Scientist: The starting design is a nanobody against the UPF0102 protein RAS2_03090 from Planctomycetota.

Target: MAFWNRKELGDAGESLACKFLKKSGYRILARNFECPVGEIDIICSTDGVIAFVEVKTRVDDSAADPENNIRRDKKRHIERTARCWLAQNGNPPGAYRFDAISIVMPEKGDPVVRHIVDAFRASGG

Nanobody: QVQLVESGGGLVQAGGSLRLSCAASGSISDFVKMGWYRQAPGKQRELVAAILIGGSPKYADSVKGRFTLSRDNAKNTVYLQMNSLKPEDTAVYYCNVTEFGSYWGQGTQVTVSS

Folding the sequences together gives this model.
Amino acid sequence: MAFWNRKELGDAGESLACKFLKKSGYRILARNFECPVGEIDIICSTDGVIAFVEVKTRVDDSAADPENNIRRDKKRHIERTARCWLAQNGNPPGAYRFDAISIVMPEKGDPVVRHIVDAFRASGG
Amino acid sequence: QVQLVESGGGLVQAGGSLRLSCAASGSISDFVKMGWYRQAPGKQRELVAAILIGGSPKYADSVKGRFTLSRDNAKNTVYLQMNSLKPEDTAVYYCNVTEFGSYWGQGTQVTVSS
């Protein structure tokens, strides 16, 4: 299926993920944060917890591979990037976690949004 | 809750033009997908044209080059300009917008006579 441009689909998915998080009571702190060691799609907070969120968007559930699963090397890059953001933002106190949001944006029908809280843990522990 | 009101349908000769309008009760900048579908008698509803937030319009092959999707955020309205109409374009046209769920208009009839 190639009706949608992959970049446009990803951008629409990130917009939907942000709206979902806001409706769920999160405050968005940054989108598409980059540093030399990596990038994070969404950084947000709720109840004193900072969540670093990876967003994956696709057209349907027919994908053969578990593209929703975050690979080990990607987890390390996300963790390093999170530390970069924390350092740049004054090392705020409180808990941090790593979440994923999986979005199916079908050509026909409603989007399906899954928020996976604590999708993985930092490897340094 | 979003309400969609379609207008602009009617009877037109082949080769003619119509402009469909879809006025939304909320801000259209809140939707991640907007577009038009159509359904002819005895057929399944089919996508005509759609746009993702921040993207460019996409069209079904059967209407590409003849139809133009546009929007006016100030009026919360989505348009479908239909040029060079053919009898095969005869259908009920439905406006569709999506946020977390989909919202549909009641439809407007377009009839193209030969």
């Amino acid at each position: 299926m190639a009706f949608w441009n992959r970049k446009e689909l990803g951008d629409a998915g990130e917009s939907l993920a942000c709206k979902f998080l806001k409706k769920s009571g999160y405050r968005i702190l940054a989108r598409n944060f980059e540093c030399p060691v990596g990038e994070i799609d969404i950084i947000c907070s709720t109840d004193g917890v900072i969540a670093f969120v990876e967003v994956k968007t696709r057209v349907d559930d027919s994908a053969a591979d578990p593209e929703n699963n975050i690979r080990r090397d990607k987890k390390r890059h996300i963790e390093r990037t999170a530390r970069c953001w924390l350092a740049q933002n004054g090392n705020p106190p409180g808990a941090y976690r790593f979440d994923a949001i999986s979005i199916v944006m079908p050509e026909k029908g409603d989007p399906v949004v899954r928020h996976i809280v604590d999708a993985f843990r930092a490897s340094g522990g | 809750q979003v309400q969609l009101v379609e207008s602009g349908g009617g009877l037109v000769q082949a080769g003619g033009s119509l402009r469909l309008s879809c006025a939304a009760s909320g801000s259209i900048s809140d939707f991640v997908k907007m577009g038009w579908y159509r359904q002819a008698p005895g057929k399944q509803r089919e996508l005509v044209a759609a746009i993702l937030i921040g993207g460019s319009p996409k069209y079904a092959d059967s209407v590409k080059g003849r139809f133009t999707l546009s929007r006016d955020n100030a009026k919360n309205t989505v348009y479908l300009q239909m040029n060079s109409l053919k009898p095969e374009d005869t259908a009920v046209y439905y406006c569709n917008v999506t946020e977390f769920g989909s919202y549909w208009g009641q439809g407007t009839q377009v009839t193209v006579s030969s």

How does it sit?

Colleague: The structures and the binding changes are all computed, with no measurement to confirm them. Numbering runs straight along each chain, without an antibody scheme. The nanobody's K33, A50, L52 and K58 gather around target W4, while its S56 and K58 bond with target E8. Its V32, L52, I53 and F100 lie along the target helix running from E8 to K23. In CDR3, T98 and S102 meet the target loop at P111 and D110.

Scientist: If we swap in the K33→N + Y59→L variant, is the binder predicted to hold onto the target any differently?

Colleague: Yes, it is predicted to lose hold badly, and no reliable pose emerges. K33 in CDR1 lay against target W4 and hydrogen-bonded to the target's P106 backbone, whereas Y59 in CDR2 only grazed target F3. Asparagine may be too short for lysine's two jobs, but the mutations can't be separated.

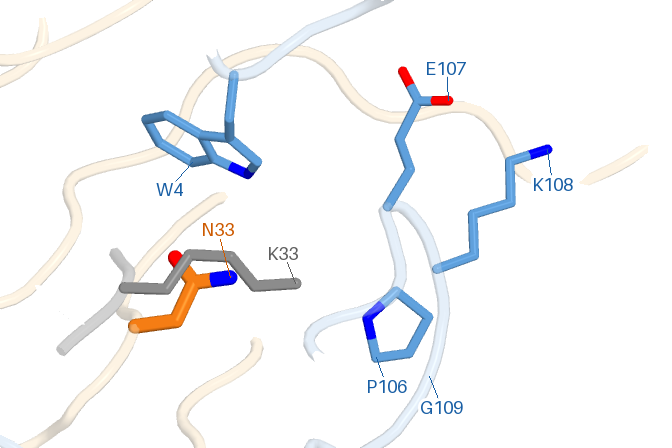
K33→N near target W4, P106 and E107, with the old side chain gray, the new one orange and target residues blue. These views use one predicted model apiece and draw its polar contacts as dashes; the text goes by what most predictions agree on, which may be fewer bonds.

Scientist: Is L52→S + Y59→H expected to hold on as well as the starting design?

Colleague: No, far less well in the prediction, again without a trustworthy pose. L52 in CDR2 nestled among target W4, E8, L9 and A12. A small, polar serine would probably leave that largely hydrophobic patch uncovered, though the histidine may contribute.

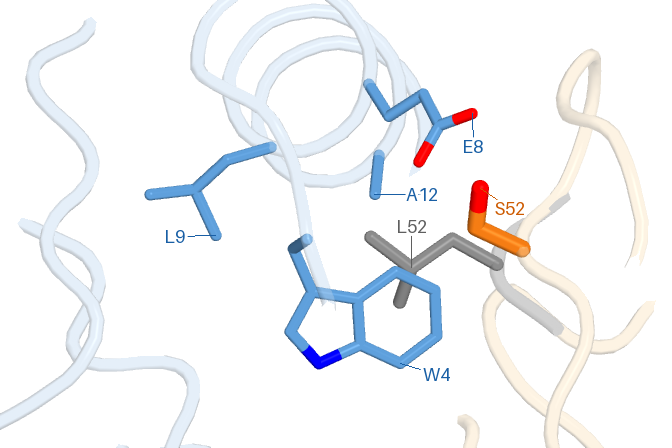
L52→S with target W4, E8, L9 and A12.

Scientist: Does Y59→E + F100→L do anything to predicted binding?

Colleague: Yes, it strengthens predicted binding, and this variant becomes the current lead. Position 59 still only brushes target F3. In CDR3, L100 keeps phenylalanine's contacts with target K19, F20 and K23 but loses L16. The binder's V32 gains target S15 and K19, and its S102 rests against target D110. A smaller side chain may let the binder settle along the helix, but this pair can't assign the credit.

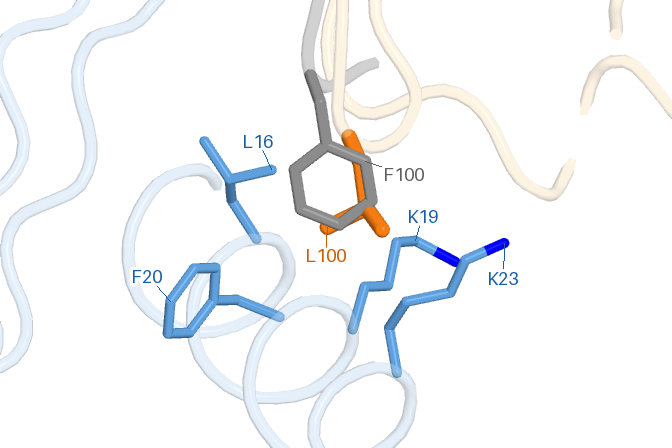
F100→L with target L16, K19, F20 and K23.

Scientist: Briefly: G101→K and predicted binding?

Colleague: The prediction improves, so K101 joins the current lead. Glycine had no lasting contact from this CDR3 position, while lysine lies against target D110, and neighboring L100 now reaches target L16. A positive charge near aspartate plausibly helps, although no salt bridge appears. Replacing glycine may also steady the loop.

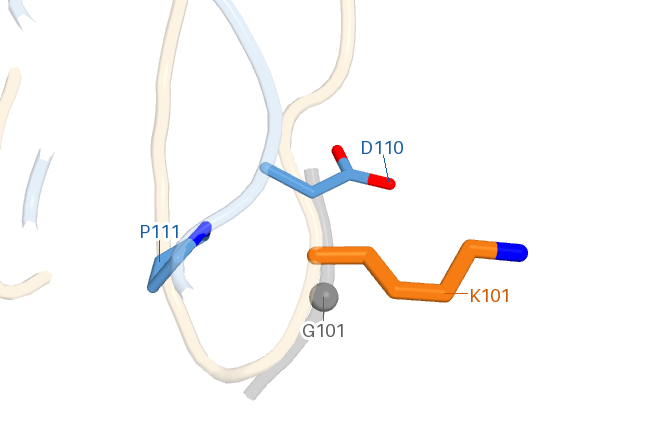
G101→K with target D110 and P111.

Scientist: With V32→I, does the modelled hold differ from the current lead's?

Colleague: Not really; it is predicted to be about the same, so valine stays. The larger CDR1 side chain adds target A12, K19 and M105 to S15 and L16. However, the binder's K33 leaves target W4, L52 leaves target L9, and S56 loses its backbone bond to target E8. The gains and losses seem to cancel.

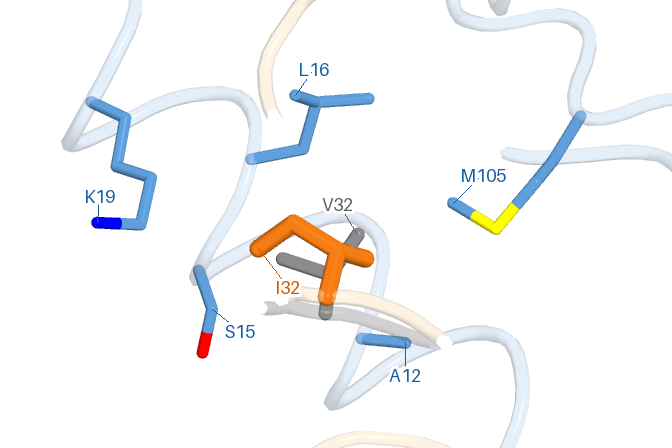
V32→I with target A12, S15, L16, K19 and M105.

Scientist: Does the L52→V variant still hold on as well in the prediction?

Colleague: No, its predicted hold is weaker. Valine keeps target W4, E8 and A12 but misses L9. The binder's S56 also loses both its backbone and side-chain hydrogen bonds to target E8, while K58 picks up contacts with target E8 and the F3 backbone. Hydrophobic character alone seems insufficient here; leucine's shape probably helps seat CDR2.

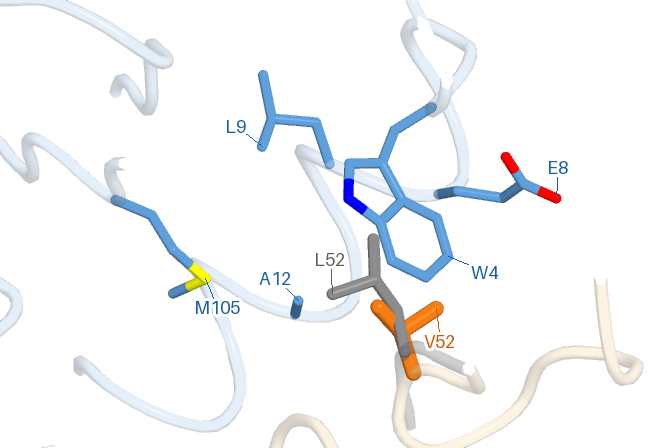
L52→V with target W4, E8, L9, A12 and M105.

Scientist: Does D30→N + T98→E + L100→H change computed binding at all?

Colleague: Yes, it is predicted to weaken it sharply, leaving no dependable pose. D30 in CDR1 only skimmed target K19, but T98 lay on target P111 and L100 on target L16, K19, F20 and K23. Glutamate puts a negative charge by the proline and near target D110, and histidine brings polarity to a greasy patch. Either could hurt, but no mutation is isolated.

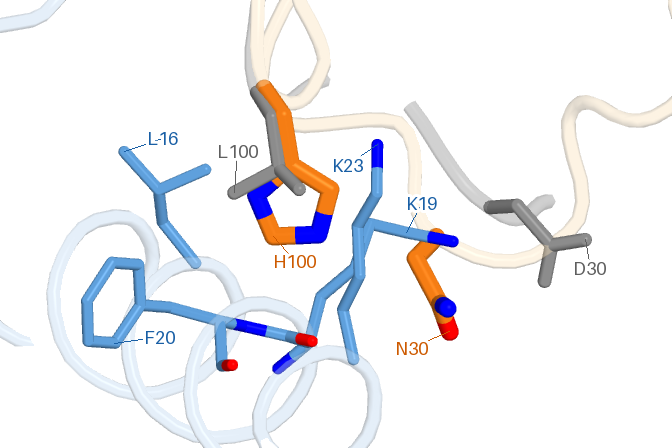
L100→H and D30→N laid onto the earlier design's pose, with target L16, K19, F20 and K23.

Scientist: And A50→V, in the prediction?

Colleague: It impairs predicted binding, so alanine stays. Both residues touch target W4 from CDR2, and the contacts don't explain the drop. Possibly the tryptophan leaves too little room for a branched side chain.

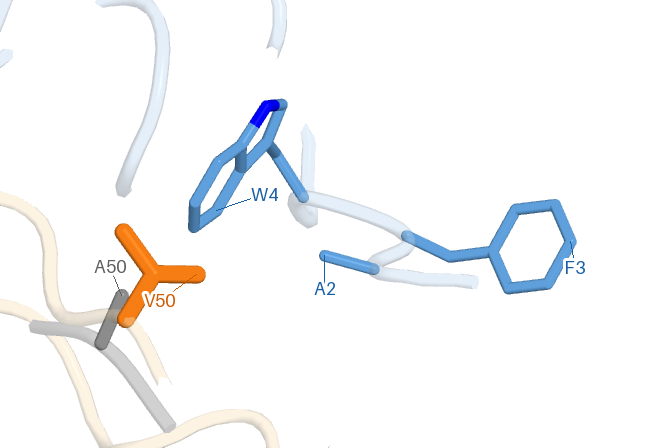
A50→V with target A2, F3 and W4.

Scientist: If we swap in I53→N + L100→F + S102→N, does the predicted hold change?

Colleague: Yes, the modelled hold is much weaker. I53 in CDR2 covered target A12, whereas asparagine merely grazes target S15. F100 meets the same helix residues as leucine. N102 keeps the backbone bond to target D110 and trades packing on target G109 for a hydrogen bond to its backbone. The binder also loses K33's bond to target P106, L52's contact with target L9 and S56's backbone bond to target E8. Uncovering A12 is one plausible cause among several.

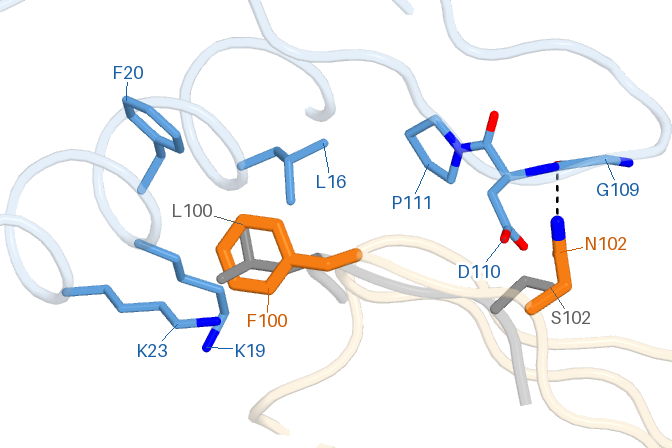
L100→F and S102→N with target L16, K19, F20, K23, G109 and D110.

Scientist: Is S56→L + T98→I + S102→D expected to hold on as well as the current lead?

Colleague: No, it is predicted to hold less well. S56 hydrogen-bonded to target E8, but leucine has no hydroxyl and makes no stable contact. I98 still lies on target P111. D102 adds a bond to the target's G109 backbone, but brings a negative charge against target D110. The binder's K33 also comes away from target W4 and P106, and L52 from target L9. The lost bonds and the like charges could both cost something.

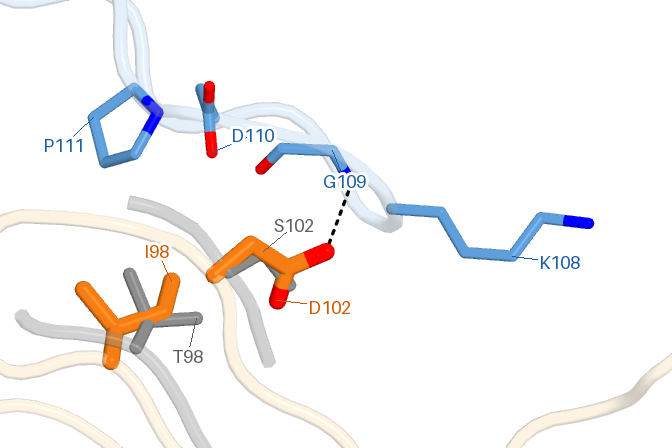
S102→D and T98→I with target G109, D110 and P111.

Scientist: Does L52→I + E99→Y + S102→T do anything to binding in the model?

Colleague: Yes, predicted binding weakens. Like valine, isoleucine at 52 misses target L9, and S56 again loses its bonds to target E8. In CDR3, Y99 replaces a salt bridge to target K19 with simple packing, and T102 hydrogen-bonds to the target's G109 backbone instead of resting on it. The echo of L52→V suggests that branching next to the backbone suits position 52 poorly, though the other mutations may matter.

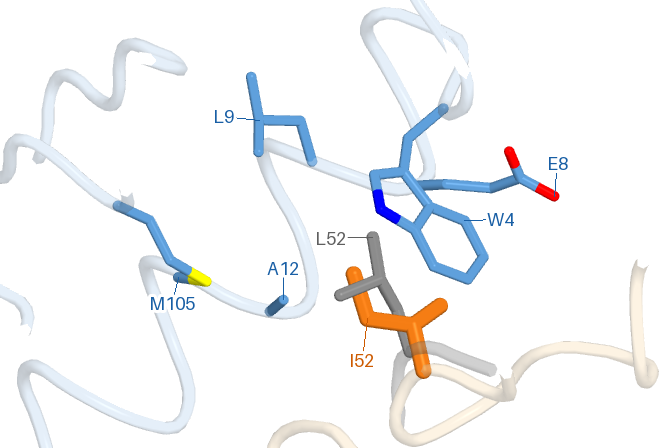
L52→I with target W4, E8, L9, A12 and M105.

Scientist: In short, I53→N + T98→N and predicted binding?

Colleague: A large predicted loss. N53 gives up target A12 and finds no steady partner. N98 only brushes target G109, D110 and P111, where threonine sat against the proline. The binder's S102 gains a hydrogen bond to target D110, but S56 loses its side-chain bond to target E8. Both sites probably prefer some nonpolar surface, although neither mutation appears alone.

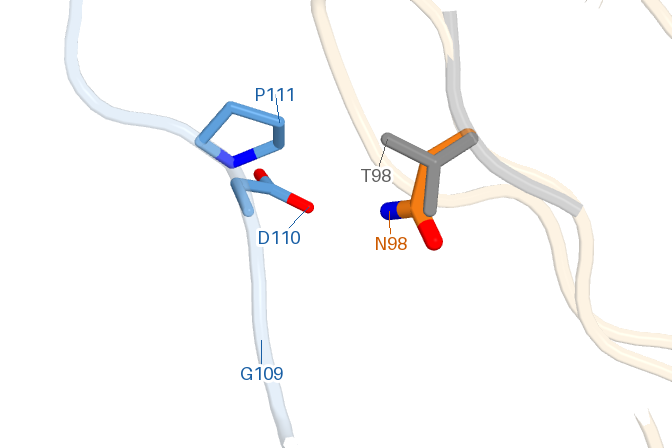
T98→N with target G109, D110 and P111.

Scientist: With D30→S + K33→Y + I51→W, is the binder expected to hold on any differently?

Colleague: Yes, its predicted hold falls steeply. S30 gains a backbone bond to target K19, and position 51 in CDR2 only grazes target W4, before and after. Y33 still touches W4 but lacks lysine's bonds to the target's P106 and E107 backbone. The binder's S56 also loses target E8, and L100 loses target L16. The bulky rings may shift the fit, but the blame can't be divided.

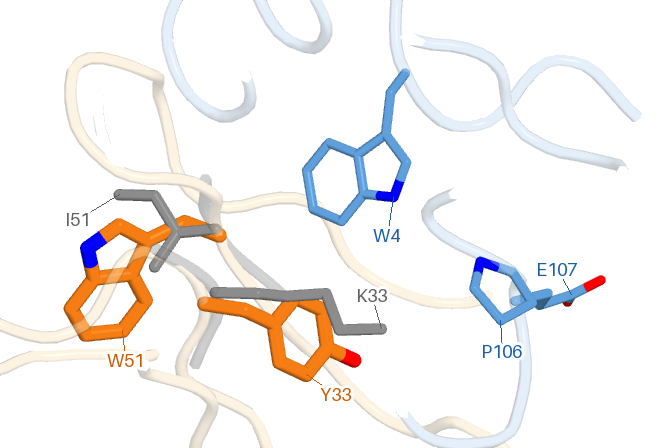
K33→Y and I51→W with target W4, P106 and E107.

Scientist: Does E59→Y + T98→V + E99→D keep the current lead's predicted hold?

Colleague: Yes, and it is predicted to hold even better, so it becomes the current lead. The restored Y59 still hardly meets target F3. V98 stays on target P111, with a methyl replacing threonine's hydroxyl, which may suit the proline ring. D99 rests against target K19 without glutamate's salt bridge, and the binder's K33 loses its bond to target P106. Evidently neither of those links is essential here, but the contacts don't reveal the source of the gain.

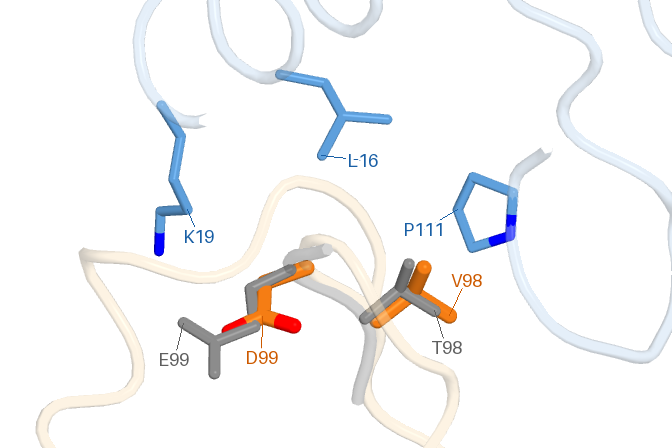
E99→D and T98→V with target L16, K19 and P111.

Scientist: Does L100→F on its own affect predicted binding?

Colleague: Yes, it weakens it in the prediction, so leucine stays. Phenylalanine touches the same target L16, K19, F20 and K23, but the binder's V32 loses target S15. That contact first appeared when leucine came in, which suggests the ring props the binder slightly off the helix.

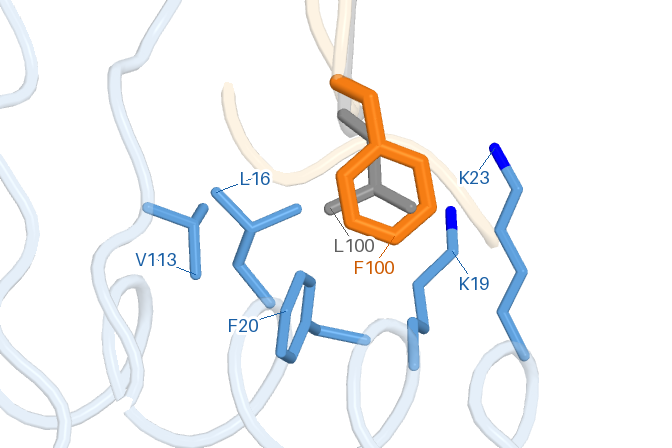
L100→F with target L16, K19, F20, K23 and V113.

Scientist: Briefly: M34→V and computed binding?

Colleague: No real predicted effect, and methionine stays. Neither residue at this CDR1 position keeps contact with the target, which probably explains the tolerance.

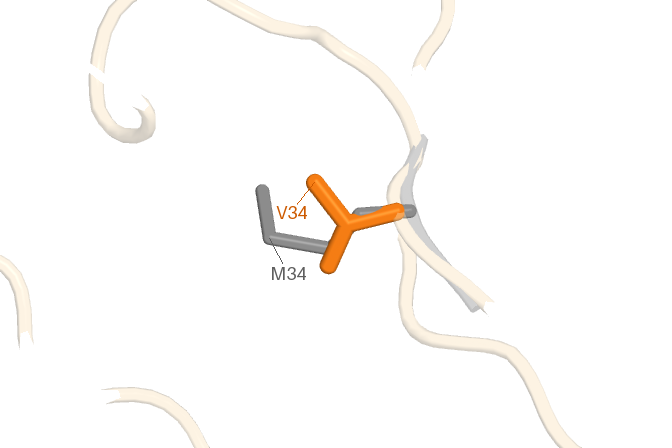
M34→V, with no target residue close enough to draw.

Scientist: Which design comes out best overall?

Colleague: The one carrying T98→V + E99→D + F100→L + G101→K, all in CDR3. It is predicted to bind far better than the start, with a confidently modelled interface.

Its sequence: QVQLVESGGGLVQAGGSLRLSCAASGSISDFVKMGWYRQAPGKQRELVAAILIGGSPKYADSVKGRFTLSRDNAKNTVYLQMNSLKPEDTAVYYCNVVDLKSYWGQGTQVTVSS

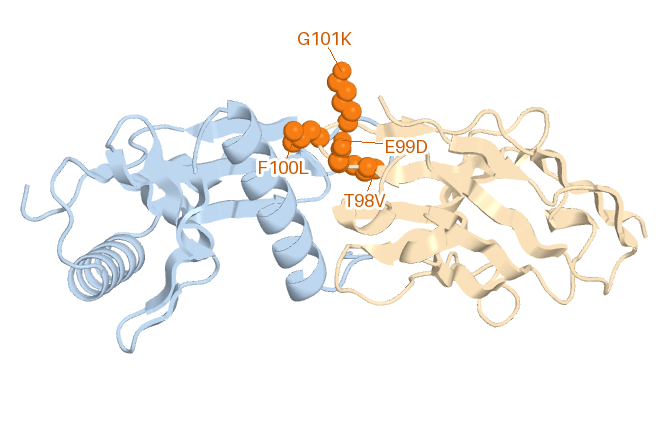
The whole final complex, with the target pale blue, the binder pale orange and side chains that differ from the start as orange spheres.

Scientist: So what does this target want from a binder?

Colleague: Around target W4 and the start of the helix, the predictions favor a small A50, leucine at 52 to reach target L9, and a hydrophobic I53 over target A12. They also keep S56 and K58 bonding to target E8, and K33 spanning target W4 and the E107 backbone. Farther along the helix, they accept valine or isoleucine at 32 and prefer leucine to phenylalanine at 100. At the target's G109 to P111 loop, they favor K101, although its contact with D110 doesn't persist in the final model. V98 and S102 sit there too, and D99 by target K19, but none of these is tested alone.

The predictions argue against extra bulk at 50 and against valine or isoleucine at 52. Less certainly, since the mutations come in groups, they discourage replacing K33 or S56, putting polar residues at 52, 53 or 100, and placing asparagine or glutamate at 98.